# Mutating a minibinder against a VapC toxin

The binder covers a largely helical surface of a bacterial VapC family toxin, part of a type II toxin-antitoxin system. A nonpolar patch lies there alongside several acidic side chains. All structures and effects described here come from computer prediction and may not reflect real binding.

Target: MEKVLIDSDILIYIGNNDRSIIELVKKLEERNQLSISIITEMEMLVGCRNKQEFQKLDKFLRRFNVVALNEYISEIAKDLVKKYYLSHGLEIPDALIASTAIHWKIPLLTKNKKDFKFIQNLELIEF

Starting binder, 65 residues: MSEAEREFIEELKSKGPVPPRFLRKALKRFRELQENGELTPEGREKLLEEIREKAKAYYRFLKRL

This is the structural model for those sequences.
Amino acid sequence: MEKVLIDSDILIYIGNNDRSIIELVKKLEERNQLSISIITEMEMLVGCRNKQEFQKLDKFLRRFNVVALNEYISEIAKDLVKKYYLSHGLEIPDALIASTAIHWKIPLLTKNKKDFKFIQNLELIEF
Amino acid sequence: MSEAEREFIEELKSKGPVPPRFLRKALKRFRELQENGELTPEGREKLLEEIREKAKAYYRFLKRL
């Protein structure tokens, strides 16, 4: 089964009931396993202010397949930072998300295409 | 407004909802401008409005879960 890597902005749109994003995600889910980077999972969680918010968000995120890091992803992320930090301001979390997508050849779903479109070998879902 | 303020506002407006790391980074950048005396009254108000809207989007999301 094919996979789609979902960025944090899309998760927030889904939880806020954005109709067009929900329809897009439902269509993608028909043929794809919806996935998130472990980096995205952690970034979402660290905004929680109490245990209740943490538990509710953790439950929401269980819908998604969490893709862990490995040593190959780490090396790709390092190379992306070396290539794109000075030219495009690529930050470590986005480098790790992009390298996860590149390593497994999983397309990335995001509305923040400017943050990723300059990265070679990264496929973005068109919408 | 200054060019720096205008660019920062445009960056904030170009993004949809953001995770907490982005909010902390935006607040740090805002604070640096404030400490350096580089905020105009108009720029300060517009920047605070944009940062608040980004924070509201994330916390609204947490509330709806």

Each round mutates the baseline, the best design so far, and is compared with it.

## Round 1: V18A

Does V18A leave predicted binding intact? No, it impairs it. In the binder's loop, V18 grazes target I12, whereas alanine grazes V46 and G47. The binder resettles, losing its K15 salt bridge to target D115 and its P17 contacts with I12 and Y13. Valine may help hold the loop in place.

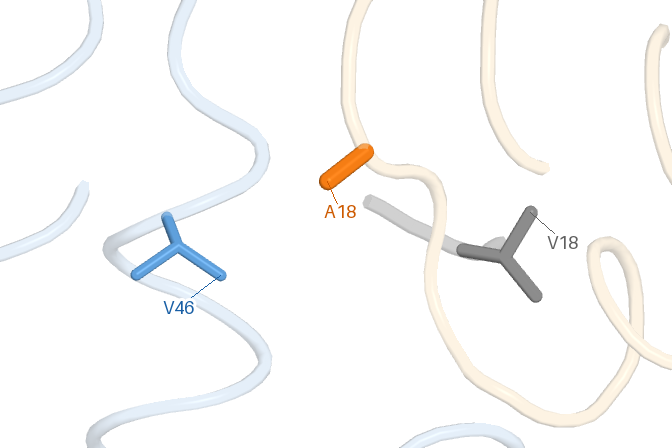
V18A near target V46, with the old binder laid onto the new pose, the old side chain gray, the new one orange and target residues blue. These views use one predicted model apiece and draw its polar contacts as dashes; the description keeps to bonds found in a majority of the models.

## Round 2: A57P

Does A57P weaken or strengthen the modelled grip? It weakens it greatly. The backbone hydrogen bond to target N16 survives, but the binder moves and its K15 again leaves target D115. Proline lacks the amide hydrogen a helix needs, so it probably distorts helix 3.

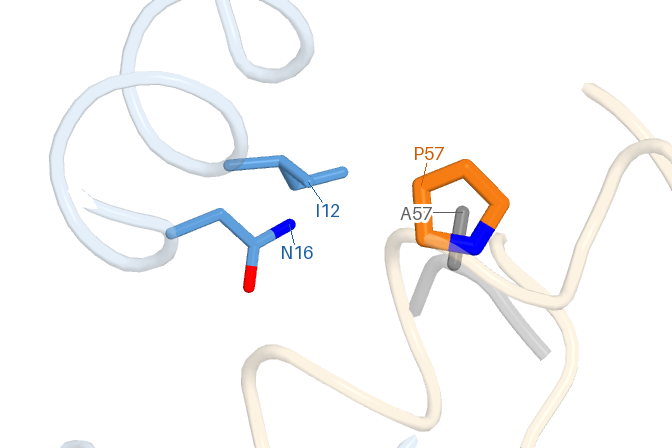
A57P with target I12 and N16.

## Round 3: K15N

True or false: K15N boosts predicted affinity. False; it drops sharply. K15, in helix 1, forms a salt bridge with target D115, while the shorter, neutral asparagine rests against N112. Losing the charge pair is the likely cost.

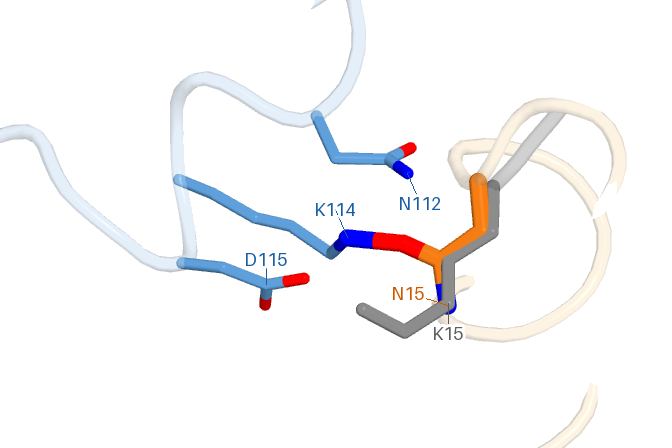
K15N with target N112, K114 and D115.

## Round 4: Y59Q and L62E

Do Y59Q and L62E damage the interface? Yes, predicted binding suffers badly. In helix 3, Y59 hydrogen-bonds to the target's G47 backbone and lies against R49; glutamine makes no lasting contact. L62 touches target C48 and L57, whereas glutamate pairs with R49 but sits near the like-charged E53. Either mutation could be responsible.

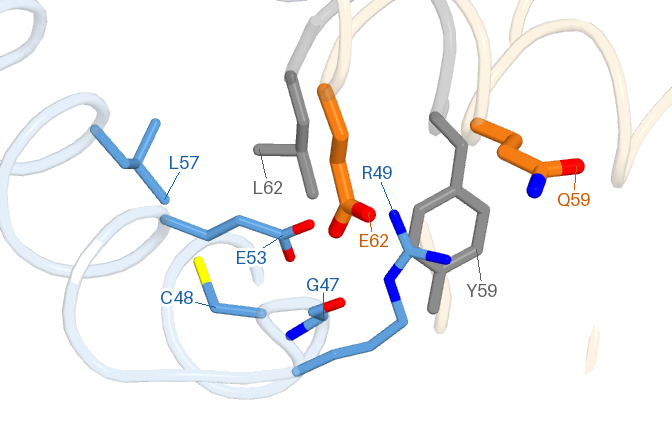
Y59Q and L62E with target G47, C48, R49, E53 and L57.

## Round 5: V18M and F61N

Which way does predicted binding move with V18M and F61N? Steeply downward, and the binder can no longer be placed reliably. V18 only brushes target I12, but F61, in helix 3, nestles among target I12, G15, M44, L57 and F60. Polar asparagine seems ill suited to that greasy pocket, though V18M may contribute.

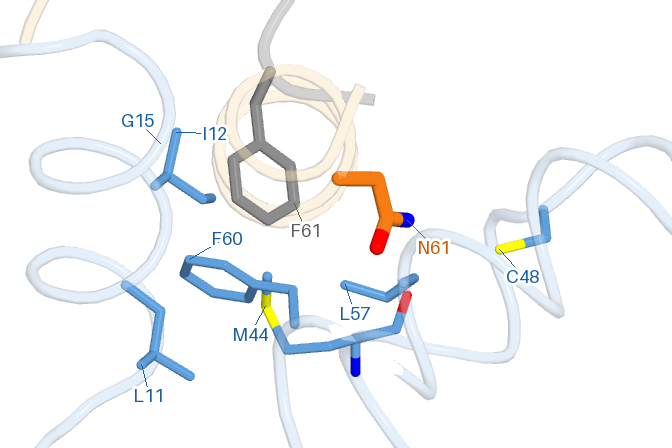
F61N laid onto the earlier pose, with target I12, G15, M44, L57 and F60.

## Round 6: V18D and R21I

Do V18D and R21I leave predicted binding intact? Yes, essentially untouched. Aspartate 18 makes no stable target contact. In helix 2, R21 forms salt bridges with target E43, E91 and D94; isoleucine simply leans on E43. The binder repositions, bringing its F22 to target I12 and its R24 to E43, which may compensate. The baseline stays.

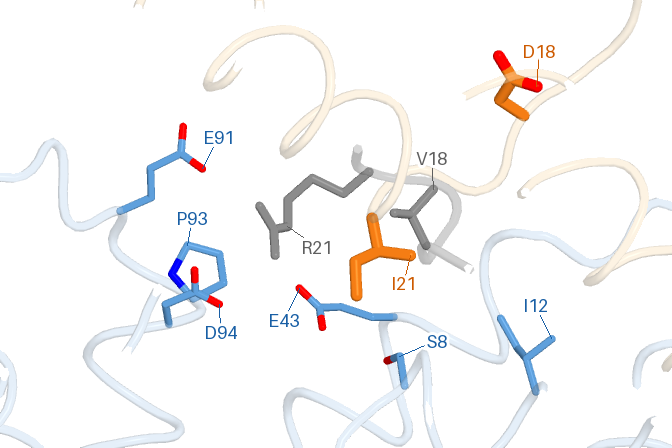
V18D and R21I with target I12, E43, E91 and D94.

## Round 7: R60E

Does R60E weaken or strengthen the modelled grip? Neither; it is about the same. Arginine and glutamate both just skim target N16 from helix 3, so charge seems to matter little here.

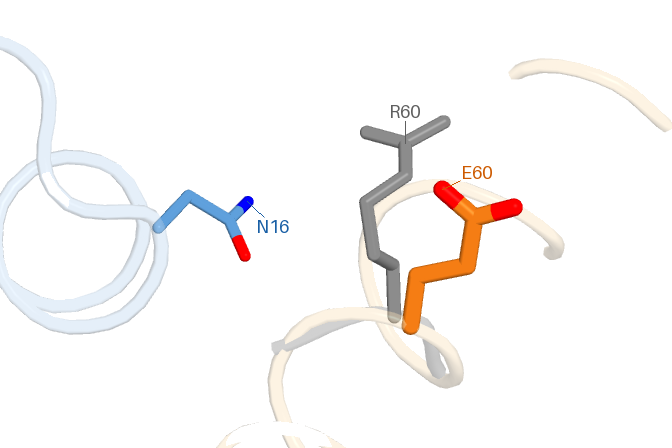
R60E with target N16.

## Round 8: R60K

True or false: R60K raises predicted affinity. False; it stays level. Lysine makes fuller contact with target N16 than arginine does, with no evident benefit. The baseline keeps R60.

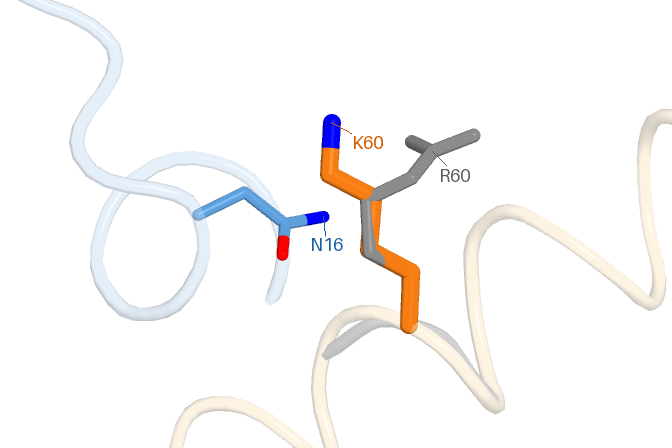
R60K with target N16.

## Round 9: Y59Q and F61I

Do Y59Q and F61I damage the interface? Yes, computed binding suffers severely. Glutamine hydrogen-bonds to target R49 in place of tyrosine's bond to G47. Isoleucine keeps target I12 and G15 but loses N16, M44, L57 and F60. Its short, branched shape may underfill the pocket, though the two effects cannot be separated.

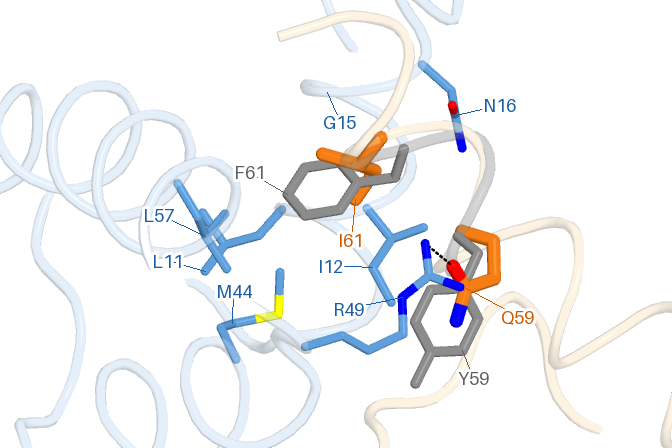
Y59Q and F61I with target I12, G15, M44, R49 and L57.

## Round 10: F61P

Where does predicted binding go with F61P? Far downward, leaving no trustworthy placement. Proline removes the ring that fills the pocket between target I12 and F60, and it may also bend helix 3.

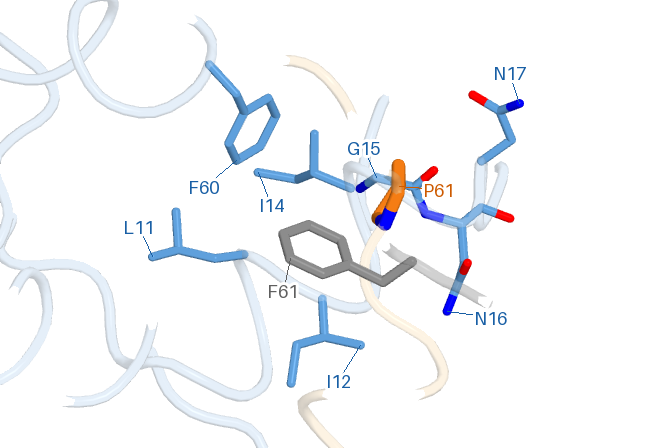
F61P laid onto the earlier pose, with target I12, G15, N16 and F60.

## Round 11: F61R

Does F61R leave predicted binding intact? No, it impairs it heavily, and the binder's position becomes uncertain. Arginine has length, but burying its charge among the nonpolar target residues that surround F61 is probably too costly.

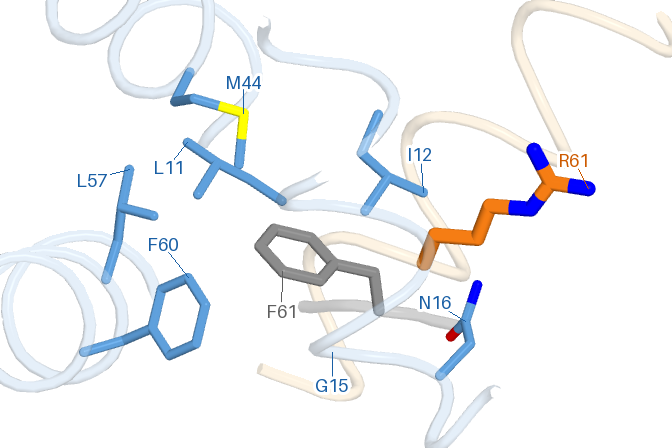
F61R with target I12, M44, L57 and F60.

## Round 12: F61Q

Does F61Q weaken or strengthen the modelled grip? It weakens it drastically, again without a dependable pose. Glutamine is neutral, yet its amide needs hydrogen-bond partners, which suggests that the F61 pocket disfavors polarity as well as charge.

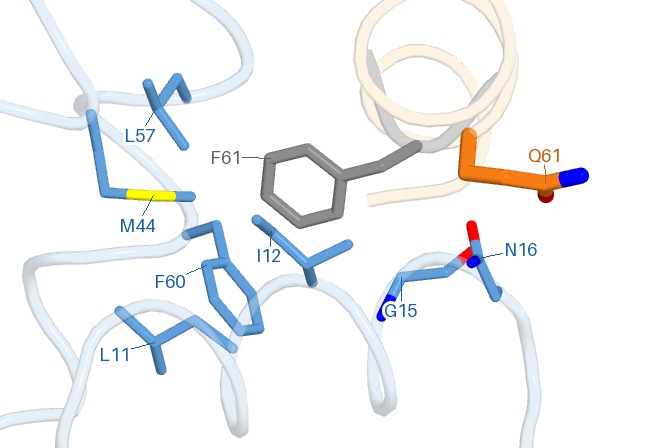
F61Q with target I12, M44, L57 and F60.

## Round 13: E7S and K15S

True or false: E7S with K15S boosts predicted affinity. False; it goes down. Binder position 7, in helix 1, has no consistent target contact as either residue. Serine 15 gives up the bridge to target D115 and only brushes N112 and K114, while binder R21 and K25 lose their bridges to E91. This echoes K15N, though E7S may play a part.

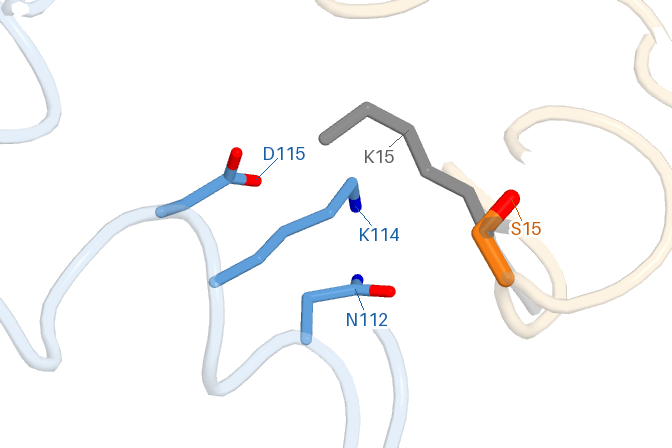
K15S with target N112, K114 and D115.

## Round 14: F61M and L62Y

Do F61M and L62Y damage the interface? No, predicted binding benefits greatly. Methionine loses phenylalanine's contacts with target L57 and F60 but keeps I12, G15, M44 and the backbone bond to N16. Tyrosine keeps leucine's contact with target L57, trades C48 for E53 and adds a backbone hydrogen bond to K56.

The binder also shifts, bringing its P17 to target R49 and its R21 to D7 and S8, while its K15 leaves D115. Flexible, nonpolar methionine plausibly suits the pocket while tyrosine covers the rim, but neither can be credited alone. Both mutations enter the baseline.

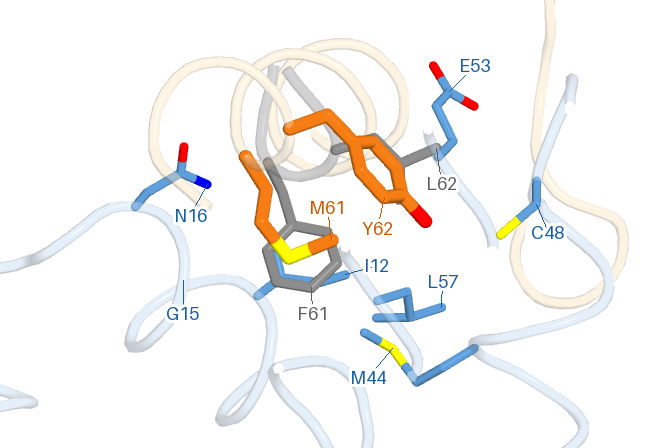
F61M and L62Y with target I12, G15, N16, M44, C48, E53 and L57.

## Round 15: R29Y

Which way does predicted binding move with R29Y? Sharply downward. In the new baseline, R29 of helix 2 hydrogen-bonds to target N112 and forms a salt bridge with D115, despite the nearby positive K114. Tyrosine touches K114 and hydrogen-bonds to D115 but offers no charge. Binder R21 and R24 also lose bridges, to target D7, D9 and D94, so weaker charge pairing may explain the drop.

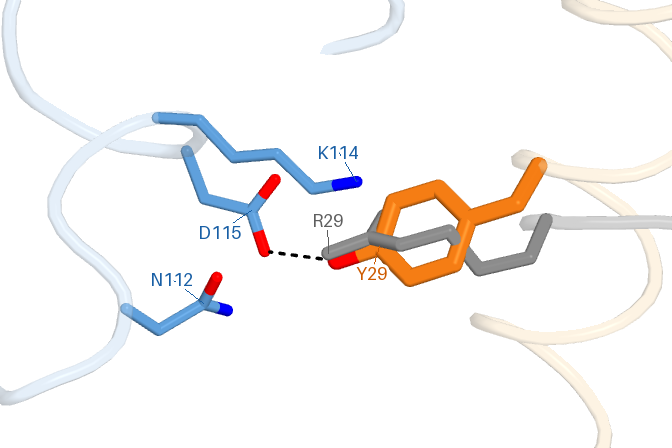
R29Y with target N112, K114 and D115.

## Round 16: R21M

Does R21M leave predicted binding intact? Yes, and it improves it. Methionine gives up arginine's bridges to target D7, D9 and E43 but still lies against S8 and E43. Binder Y62 gains contact with target C48, and L65 with L57. As R21I hints, shape may matter more than charge here, although the contacts do not fully explain the gain. R21M joins the baseline.

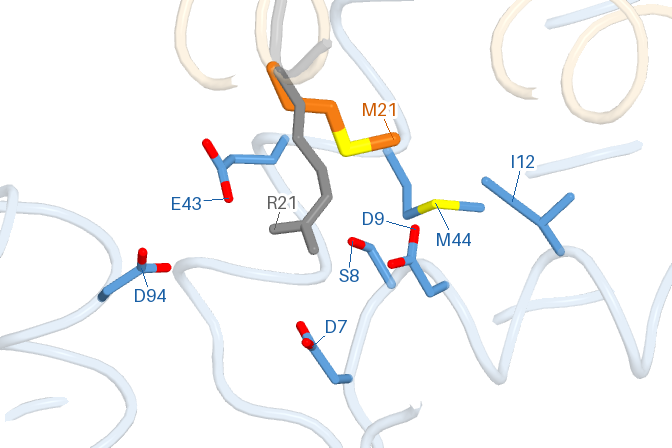
R21M with target D7, S8, D9 and E43.

## The resulting design

The best design carries R21M, F61M and L62Y. Its modelled interface is confident, and it is predicted to bind far better than the starting binder.

Final binder: MSEAEREFIEELKSKGPVPPMFLRKALKRFRELQENGELTPEGREKLLEEIREKAKAYYRMYKRL

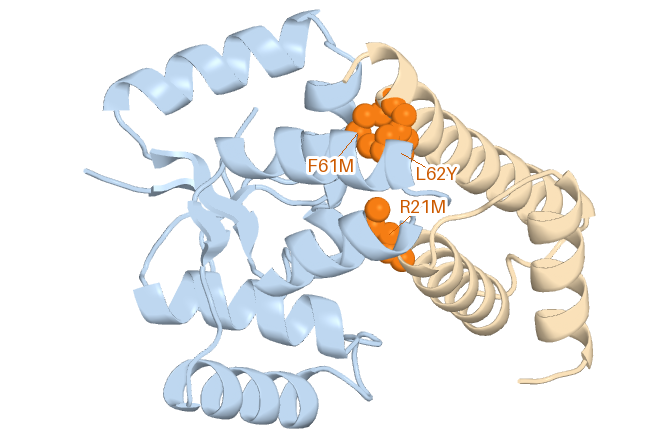
The final complex, with the target pale blue, the binder pale orange and the mutated side chains as orange spheres.

## What this target wants

The predictions favor a long nonpolar side chain at binder position 61, facing target I12, G15 and M44. Around it, helix 3 carries Y58, Y59, Y62 and L65, which cover the stretch from target M44 to F60. Both designs that replace Y59 fare badly, though each has a second mutation. Position 60 tolerates either charge.

On helix 2, the predictions favor methionine at 21, with R24, K25 and K28 pairing with the target's acidic E43, E91, D94 and D115. Arginine is preferred to tyrosine at 29, although it is not among the final contacts. K15 appears useful in the starting pose, but its bridge is absent from the final one.

The modelled outcomes argue against polar or charged residues at 61, proline at 57 or 61, and alanine at 18. They also caution against judging by salt bridges alone, since R21M sheds several and is still predicted to bind better.